A protein surface made of strands and bordering loops poses a mixed chemical problem: a binder has to cover hydrophobic side chains while satisfying the charges and backbone groups that lie among them. Here that surface belongs to a fluoroacetyl-CoA-specific thioesterase-like domain-containing protein from Actinomycetota, and the binder is a nanobody. Nothing comes from an experiment; all structures and effects on binding are computed.

Target sequence: MSVRTGLRATVDITVTEDDTAVALGSGDVAVLATPRLLAVMEAATVEAVRGALDASRTTVGTRVQVEHLQATAVGRTVAVTAELTSVDGRLMRFAVVAQDHETRRLVATGEITRVAVDRRRFLARL

Starting nanobody: EVQVVESGGGLVQPGGSLRLSCAASGFTFSFSRVVIGWYRQAPGNQHERVAIINVNGAAMYPDSVKGRFTISRDNAKNTGYLQMNSLKSEDTAVYYCATIGPDWEKGPKTYWGQGTQVTVSS

Predicted complex (target, then binder):
Amino acid sequence: MSVRTGLRATVDITVTEDDTAVALGSGDVAVLATPRLLAVMEAATVEAVRGALDASRTTVGTRVQVEHLQATAVGRTVAVTAELTSVDGRLMRFAVVAQDHETRRLVATGEITRVAVDRRRFLARL
Amino acid sequence: EVQVVESGGGLVQPGGSLRLSCAASGFTFSFSRVVIGWYRQAPGNQHERVAIINVNGAAMYPDSVKGRFTISRDNAKNTGYLQMNSLKSEDTAVYYCATIGPDWEKGPKTYWGQGTQVTVSS
Repeated sequence: MSVRTGLRATVDITVTEDDTAVALGSGDVAVLATPRLLAVMEAATVEAVRGALDASRTTVGTRVQVEHLQATAVGRTVAVTAELTSVDGRLMRFAVVAQDHETRRLVATGEITRVAVDRRRFLARL
Repeated sequence: EVQVVESGGGLVQPGGSLRLSCAASGFTFSFSRVVIGWYRQAPGNQHERVAIINVNGAAMYPDSVKGRFTISRDNAKNTGYLQMNSLKSEDTAVYYCATIGPDWEKGPKTYWGQGTQVTVSS
């Protein structure tokens, strides 16, 4: 299996009180925190290319552009889909979309860039 | 007031093409910060999202239209487009443009057009 455009994955999150802006310190309301949503979006990008890289390689996130368009209450489930839309050498761009699992209302959309790196070499340079 | 107007629908034969336009106005912020989606609804069915394009131009499609439909945007004209190729009878529906921007003064809101009919029949 190889890295190619069209690789896709969906990751769900059911919002708990620990996932809220107030709980994470990123705001003072009890709705899904933007940083938590971004973490799930990154997880979806990782899942989309799982098995497409050999064991010596991994990916690291380098750029995130996301519009968090609607608030999500505790107890709701958000489906987060990532799709690899562009490969330029080691640079991989993913479209990401988050929607309420039940109503399909759009929660967020964006683009995440990851770079494929040699795992050992990347860690040696820290 | 935000206004969204779709155009370009019509009757086409199977295998044909149409280009839909979504003209938007009235945002208090740059159109370049607007997320654009195209949705469709056939009688008796729920809305289906057929394309979405984010502010930086990245697009996503469901499998039912991938490879046949292309969403694009022209921010200078405050307009989104849906190019529909290789049309099939199951593409018959009313197509709606949805726009969403960072209008936090009024809270998050999706602005819909009135829809444009696409009919694919022999």

Residues are numbered sequentially along each chain, not by an antibody scheme. In the starting complex, the nanobody's CDR2 lies against the target's strands, while CDR1 and CDR3 meet the area around target L69. Each candidate is made from, and compared with, the best design so far, and a mutation is carried forward only where stated.

Problem: Is N54F, in the binder's CDR2, an upgrade?

Solution: No, it is a predicted downgrade. Binder N54 rests against target G110 and hydrogen-bonds to its backbone. A phenyl ring cannot make that bond and may be too bulky so near the strand, but this is an inference, since the candidate cannot be placed reliably on the target.

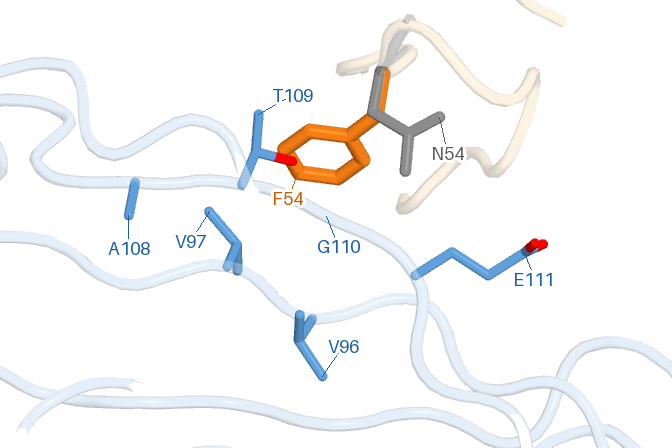
N54F laid onto the earlier design's pose near target V96, V97 and A108 to E111, with the old side chain gray, the new one orange and target residues blue. These views use one predicted model apiece and draw its polar contacts as dashes; the text follows the consensus of the predictions, so the two can differ.

Problem: Is M60L, also in CDR2, harmful or helpful to the complex?

Solution: Harmful, by prediction. Binder M60 lies across target T81, A95, V96 and V97, a largely hydrophobic patch. Leucine is hydrophobic too, but shorter and branched, so it may fit less well than flexible methionine. Its own contacts are too uncertain to confirm this.

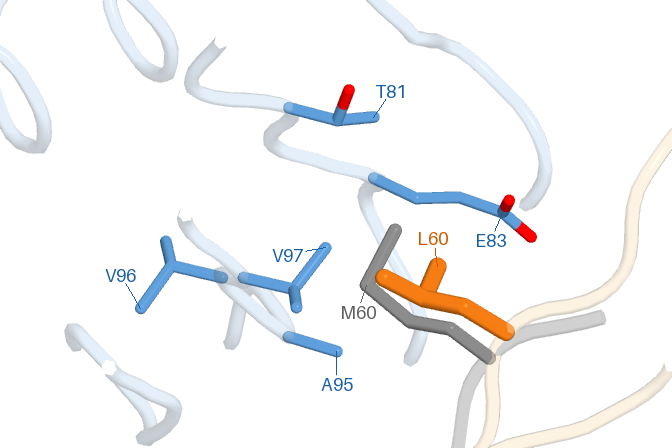
M60L beside target T81, E83, A95, V96 and V97.

Problem: Should the N54L candidate bind worse than the best design so far?

Solution: Yes, it is expected to bind worse. Leucine is close to asparagine in size but lacks the amide that bonds to the backbone of target G110. No dependable arrangement of the complex emerges, though the two substitutions together suggest that a purely hydrophobic side chain suits this spot poorly.

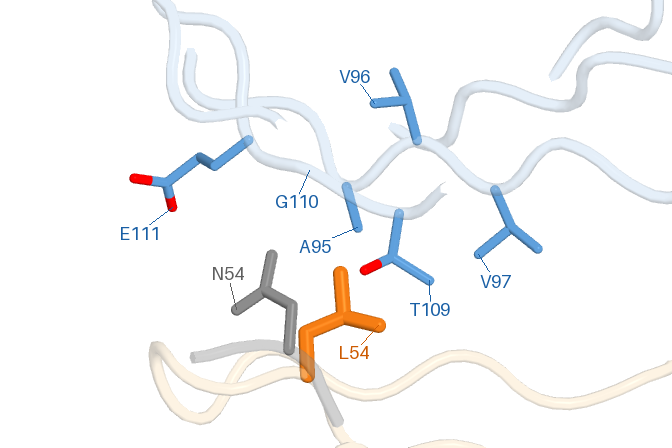
N54L near target A95 to V97 and T109 to E111.

Problem: Does T110E, in CDR3, make the nanobody bind better?

Solution: Yes, predicted binding goes up. Binder T110 only grazes target Q70, whereas the longer glutamate hydrogen-bonds to the backbone of target L106, plausibly anchoring CDR3 to that loop. Elsewhere, binder W104 gains contact with target A71 and binder P108 leaves target L69. T110E is carried forward.

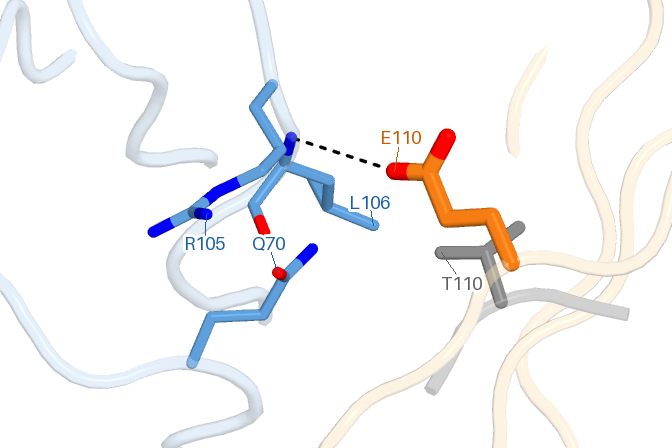
T110E with target Q70, R105 and L106.

Problem: Would the nanobody bind better or worse after N56S in CDR2?

Solution: Neither; computed binding is similar. Binder N56 sits against target Q65 and hydrogen-bonds to it, while the shorter serine only brushes target Q65 and E111. That bond apparently adds little, perhaps because water can satisfy the same groups.

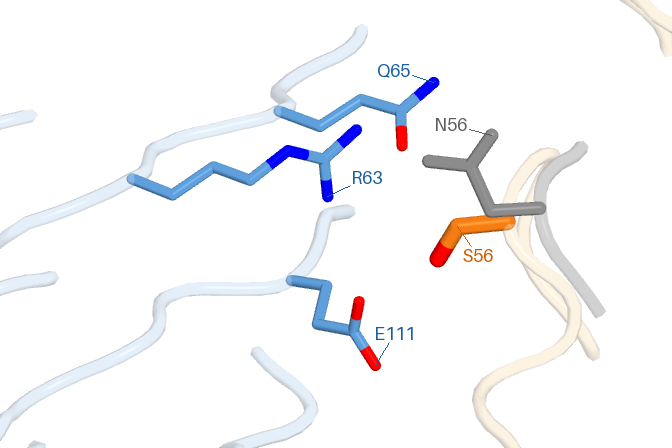
N56S with target R63, Q65 and E111.

Problem: Is V55R, in CDR2, an upgrade?

Solution: No, it is a large predicted downgrade. Binder V55 presses against target E67. Arginine might seem a natural partner for that acid, but the candidate has no trustworthy placement on the target. One possible reason is that the long, charged side chain cannot fit where compact valine does.

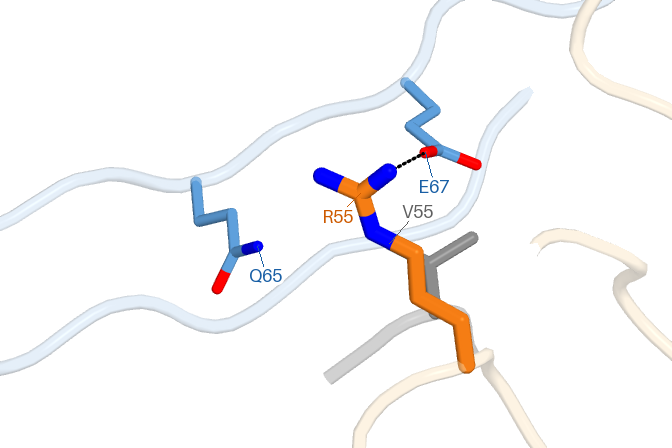
V55R near target Q65 and E67.

Problem: Is V35I, in CDR1, harmful or helpful to the complex?

Solution: It is predicted to be harmful. Binder V35 touches target L69, and isoleucine reaches target E67 and T109 as well. Binder P108 regains target L69, but binder V55 loses target E67, and binder W104 loses target Q70 and A71. The extra methylene may make local contacts at the cost of displacing the neighboring loops.

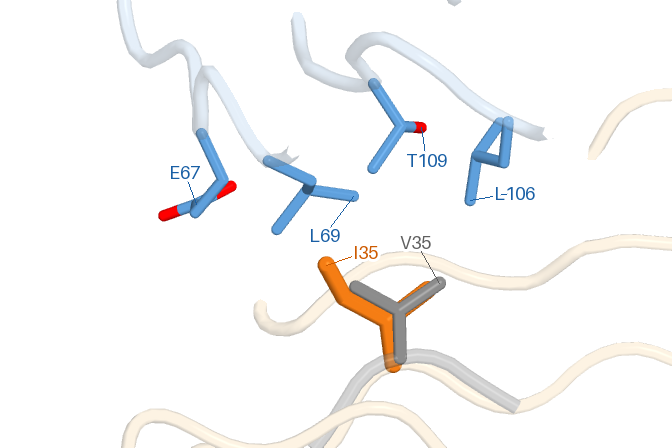
V35I among target E67, L69, L106 and T109.

Problem: Should A58G, in CDR2, leave binding worse than in the best design so far?

Solution: No, it is expected to stay about the same. Binder A58 has only a glancing contact with target E111, and glycine has no lasting one, while binder P108 returns to target L69. The methyl group seems to contribute little.

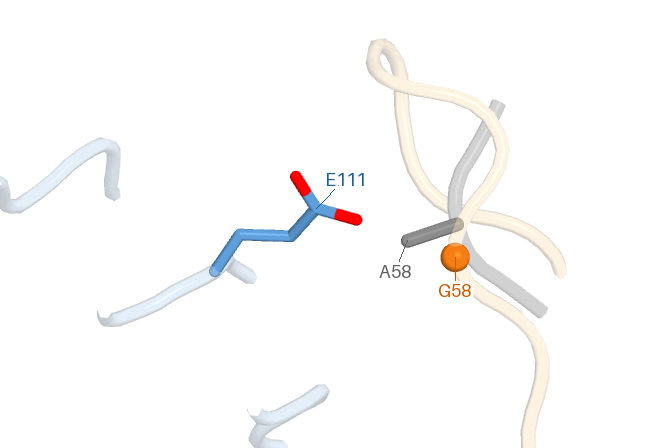
A58G beside target E111.

Problem: Does V55S make the nanobody bind better?

Solution: No, it is predicted to bind worse. Serine replaces valine's packing against target E67 with a hydrogen bond, and binder V35 picks up target T109. The new bond probably does not repay the lost packing and the cost of stripping water from polar groups. With the arginine result, this points to a compact nonpolar residue at binder position 55.

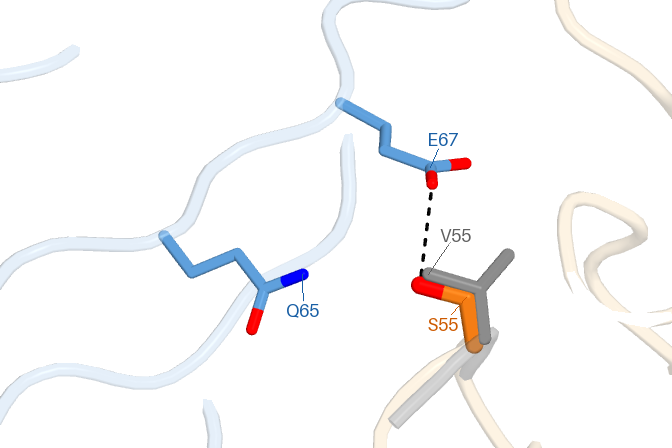
V55S near target Q65 and E67.

Problem: Would binding be better or worse after A59Y in CDR2?

Solution: Neither; it is modelled as similar. Alanine and tyrosine alike merely skim target T85 and A95, although binder A58 now settles against target E111. The ring probably stays mostly in solvent, where added bulk matters little.

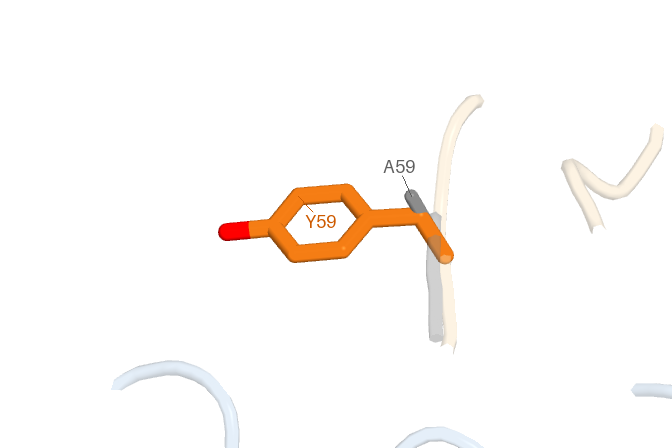
A59Y, with no target residue close enough to be drawn.

Problem: Is M60F an upgrade?

Solution: No, the prediction is a downgrade. Phenylalanine keeps methionine's contacts with target T81 and V97, but gives up target A95 and V96 and meets the charged E83 instead. Binder E110 also loses its bond to the backbone of target L106. A rigid ring seems unable to follow this patch as methionine does.

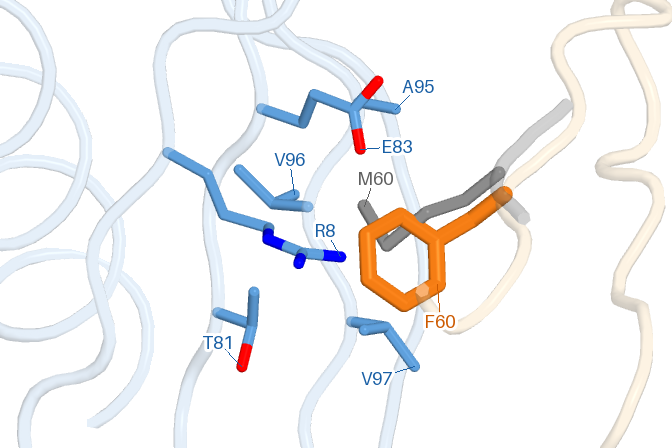
M60F with target R8, T81, E83 and A95 to V97.

Problem: Is Y61R, in CDR2, harmful or helpful to the complex?

Solution: Neither; the computed effect is roughly neutral. Binder residue 61 bonds to target R8 through its own backbone, which either amino acid can do. Binder A58 and M60 gain contacts with target E111 and A82, respectively, perhaps offsetting the loss of the bond between binder E110 and target L106.

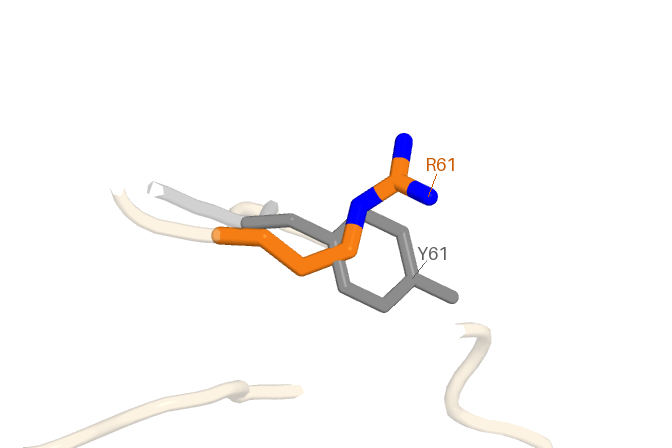
Y61R, with no target residue near enough to appear.

Problem: Should the N54T candidate bind worse than the best design so far?

Solution: No, it is expected to bind better. With T110E present, binder N54 only lightly touches target Q65 and T109 to E111, and threonine is similarly loose against the latter stretch. Binder V35 gains target L106, while binder N56 stops packing against target Q65. These contacts do not clearly explain the gain. Unlike phenylalanine and leucine, however, threonine is small and polar, which may suit a place beside the target's backbone. N54T is carried forward with T110E.

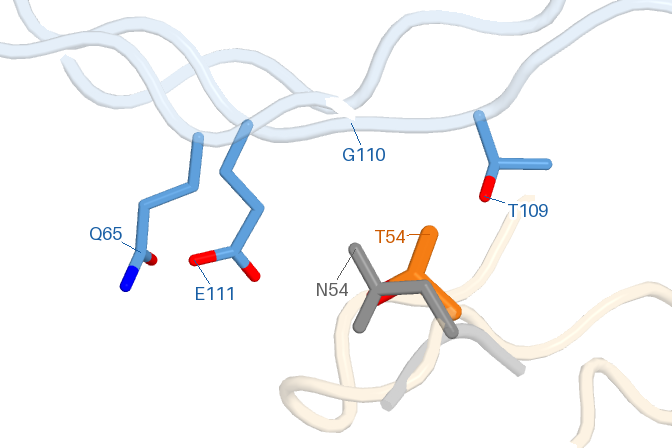
N54T with target Q65, T109, G110 and E111.

Problem: Does I100F, in CDR3, make the nanobody bind better?

Solution: Yes, modelled binding improves. Binder I100 contacts target L69 and Q70, whereas phenylalanine spans target L69 and L106, plausibly a good hydrophobic seat for a broad ring. Binder E110 trades its bond to the target L106 backbone for a salt bridge with target R105. Binder I52 also shifts from target V97 to T109, and binder V35 releases target L106, so the gain may reflect more than the ring's own contacts. I100F is carried forward too.

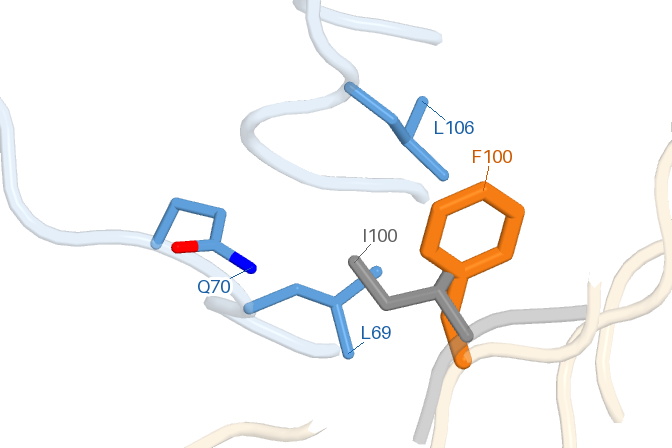
I100F with target L69, Q70 and L106.

Problem: With N54T/I100F/T110E in place, would binding be better or worse after N56S?

Solution: Neither; the prediction is again similar. Binder N56 now hydrogen-bonds to target Q65 and leans on target E111, while serine hydrogen-bonds to that glutamate instead. One polar contact appears to stand in for another.

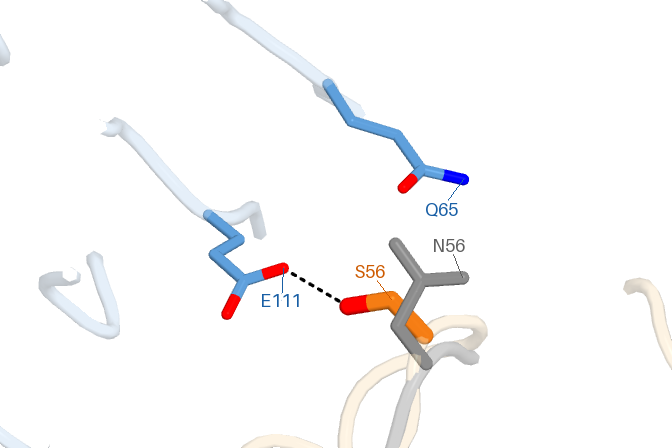
N56S with target Q65 and E111.

Problem: Is M60V an upgrade?

Solution: No, it is a computed downgrade. Where methionine covers target T81 and A95 to V97, valine scarcely reaches target E83, A95 and V97. It is probably too short. Taken with leucine and phenylalanine, it suggests that hydrophobicity here must come with the appropriate length and shape.

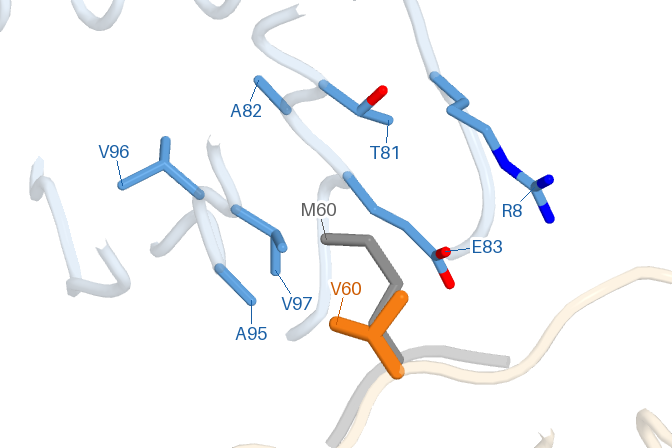
M60V with target R8, T81 to E83 and A95 to V97.

The best design overall is N54T/I100F/T110E. It is predicted to bind far better than the starting nanobody, and its modelled interface carries moderate confidence.

Final sequence: EVQVVESGGGLVQPGGSLRLSCAASGFTFSFSRVVIGWYRQAPGNQHERVAIITVNGAAMYPDSVKGRFTISRDNAKNTGYLQMNSLKSEDTAVYYCATFGPDWEKGPKEYWGQGTQVTVSS

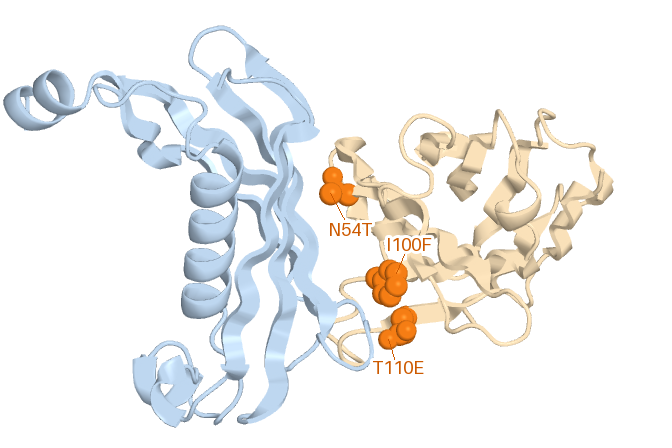
The whole final complex, with the target pale blue, the binder pale orange and the side chains that differ from the start as orange spheres.

Against this target, the predictions favor closely fitted hydrophobic contacts with polar ones around them. On the strands, they favor a long, flexible methionine at binder position 60, over target T81 and A95 to V97. Between the loops, they favor phenylalanine at binder 100, across target L69 and L106, with binder I52 nearby on target L106 and T109. Compact valines at binder 35 and 55 suit the surface at target E67. Small, polar threonine is preferred at binder 54, where it hydrogen-bonds to target E111 in the final complex, and glutamate at binder 110 pairs with target R105.

The binder's framework adds polar links from R49, D63 and K66 to target Q99, R8 and E83, respectively, though no candidate tests their worth. Binder positions 56, 58, 59 and 61 tolerate the mutations tried without benefiting from them.

On the binder, the predictions disfavor leucine or phenylalanine at 54, arginine or serine at 55, the extra bulk of isoleucine at 35, and branched or aromatic replacements for methionine at 60. An added contact or a nearby opposite charge is no reason on its own to give up a side chain that already fits.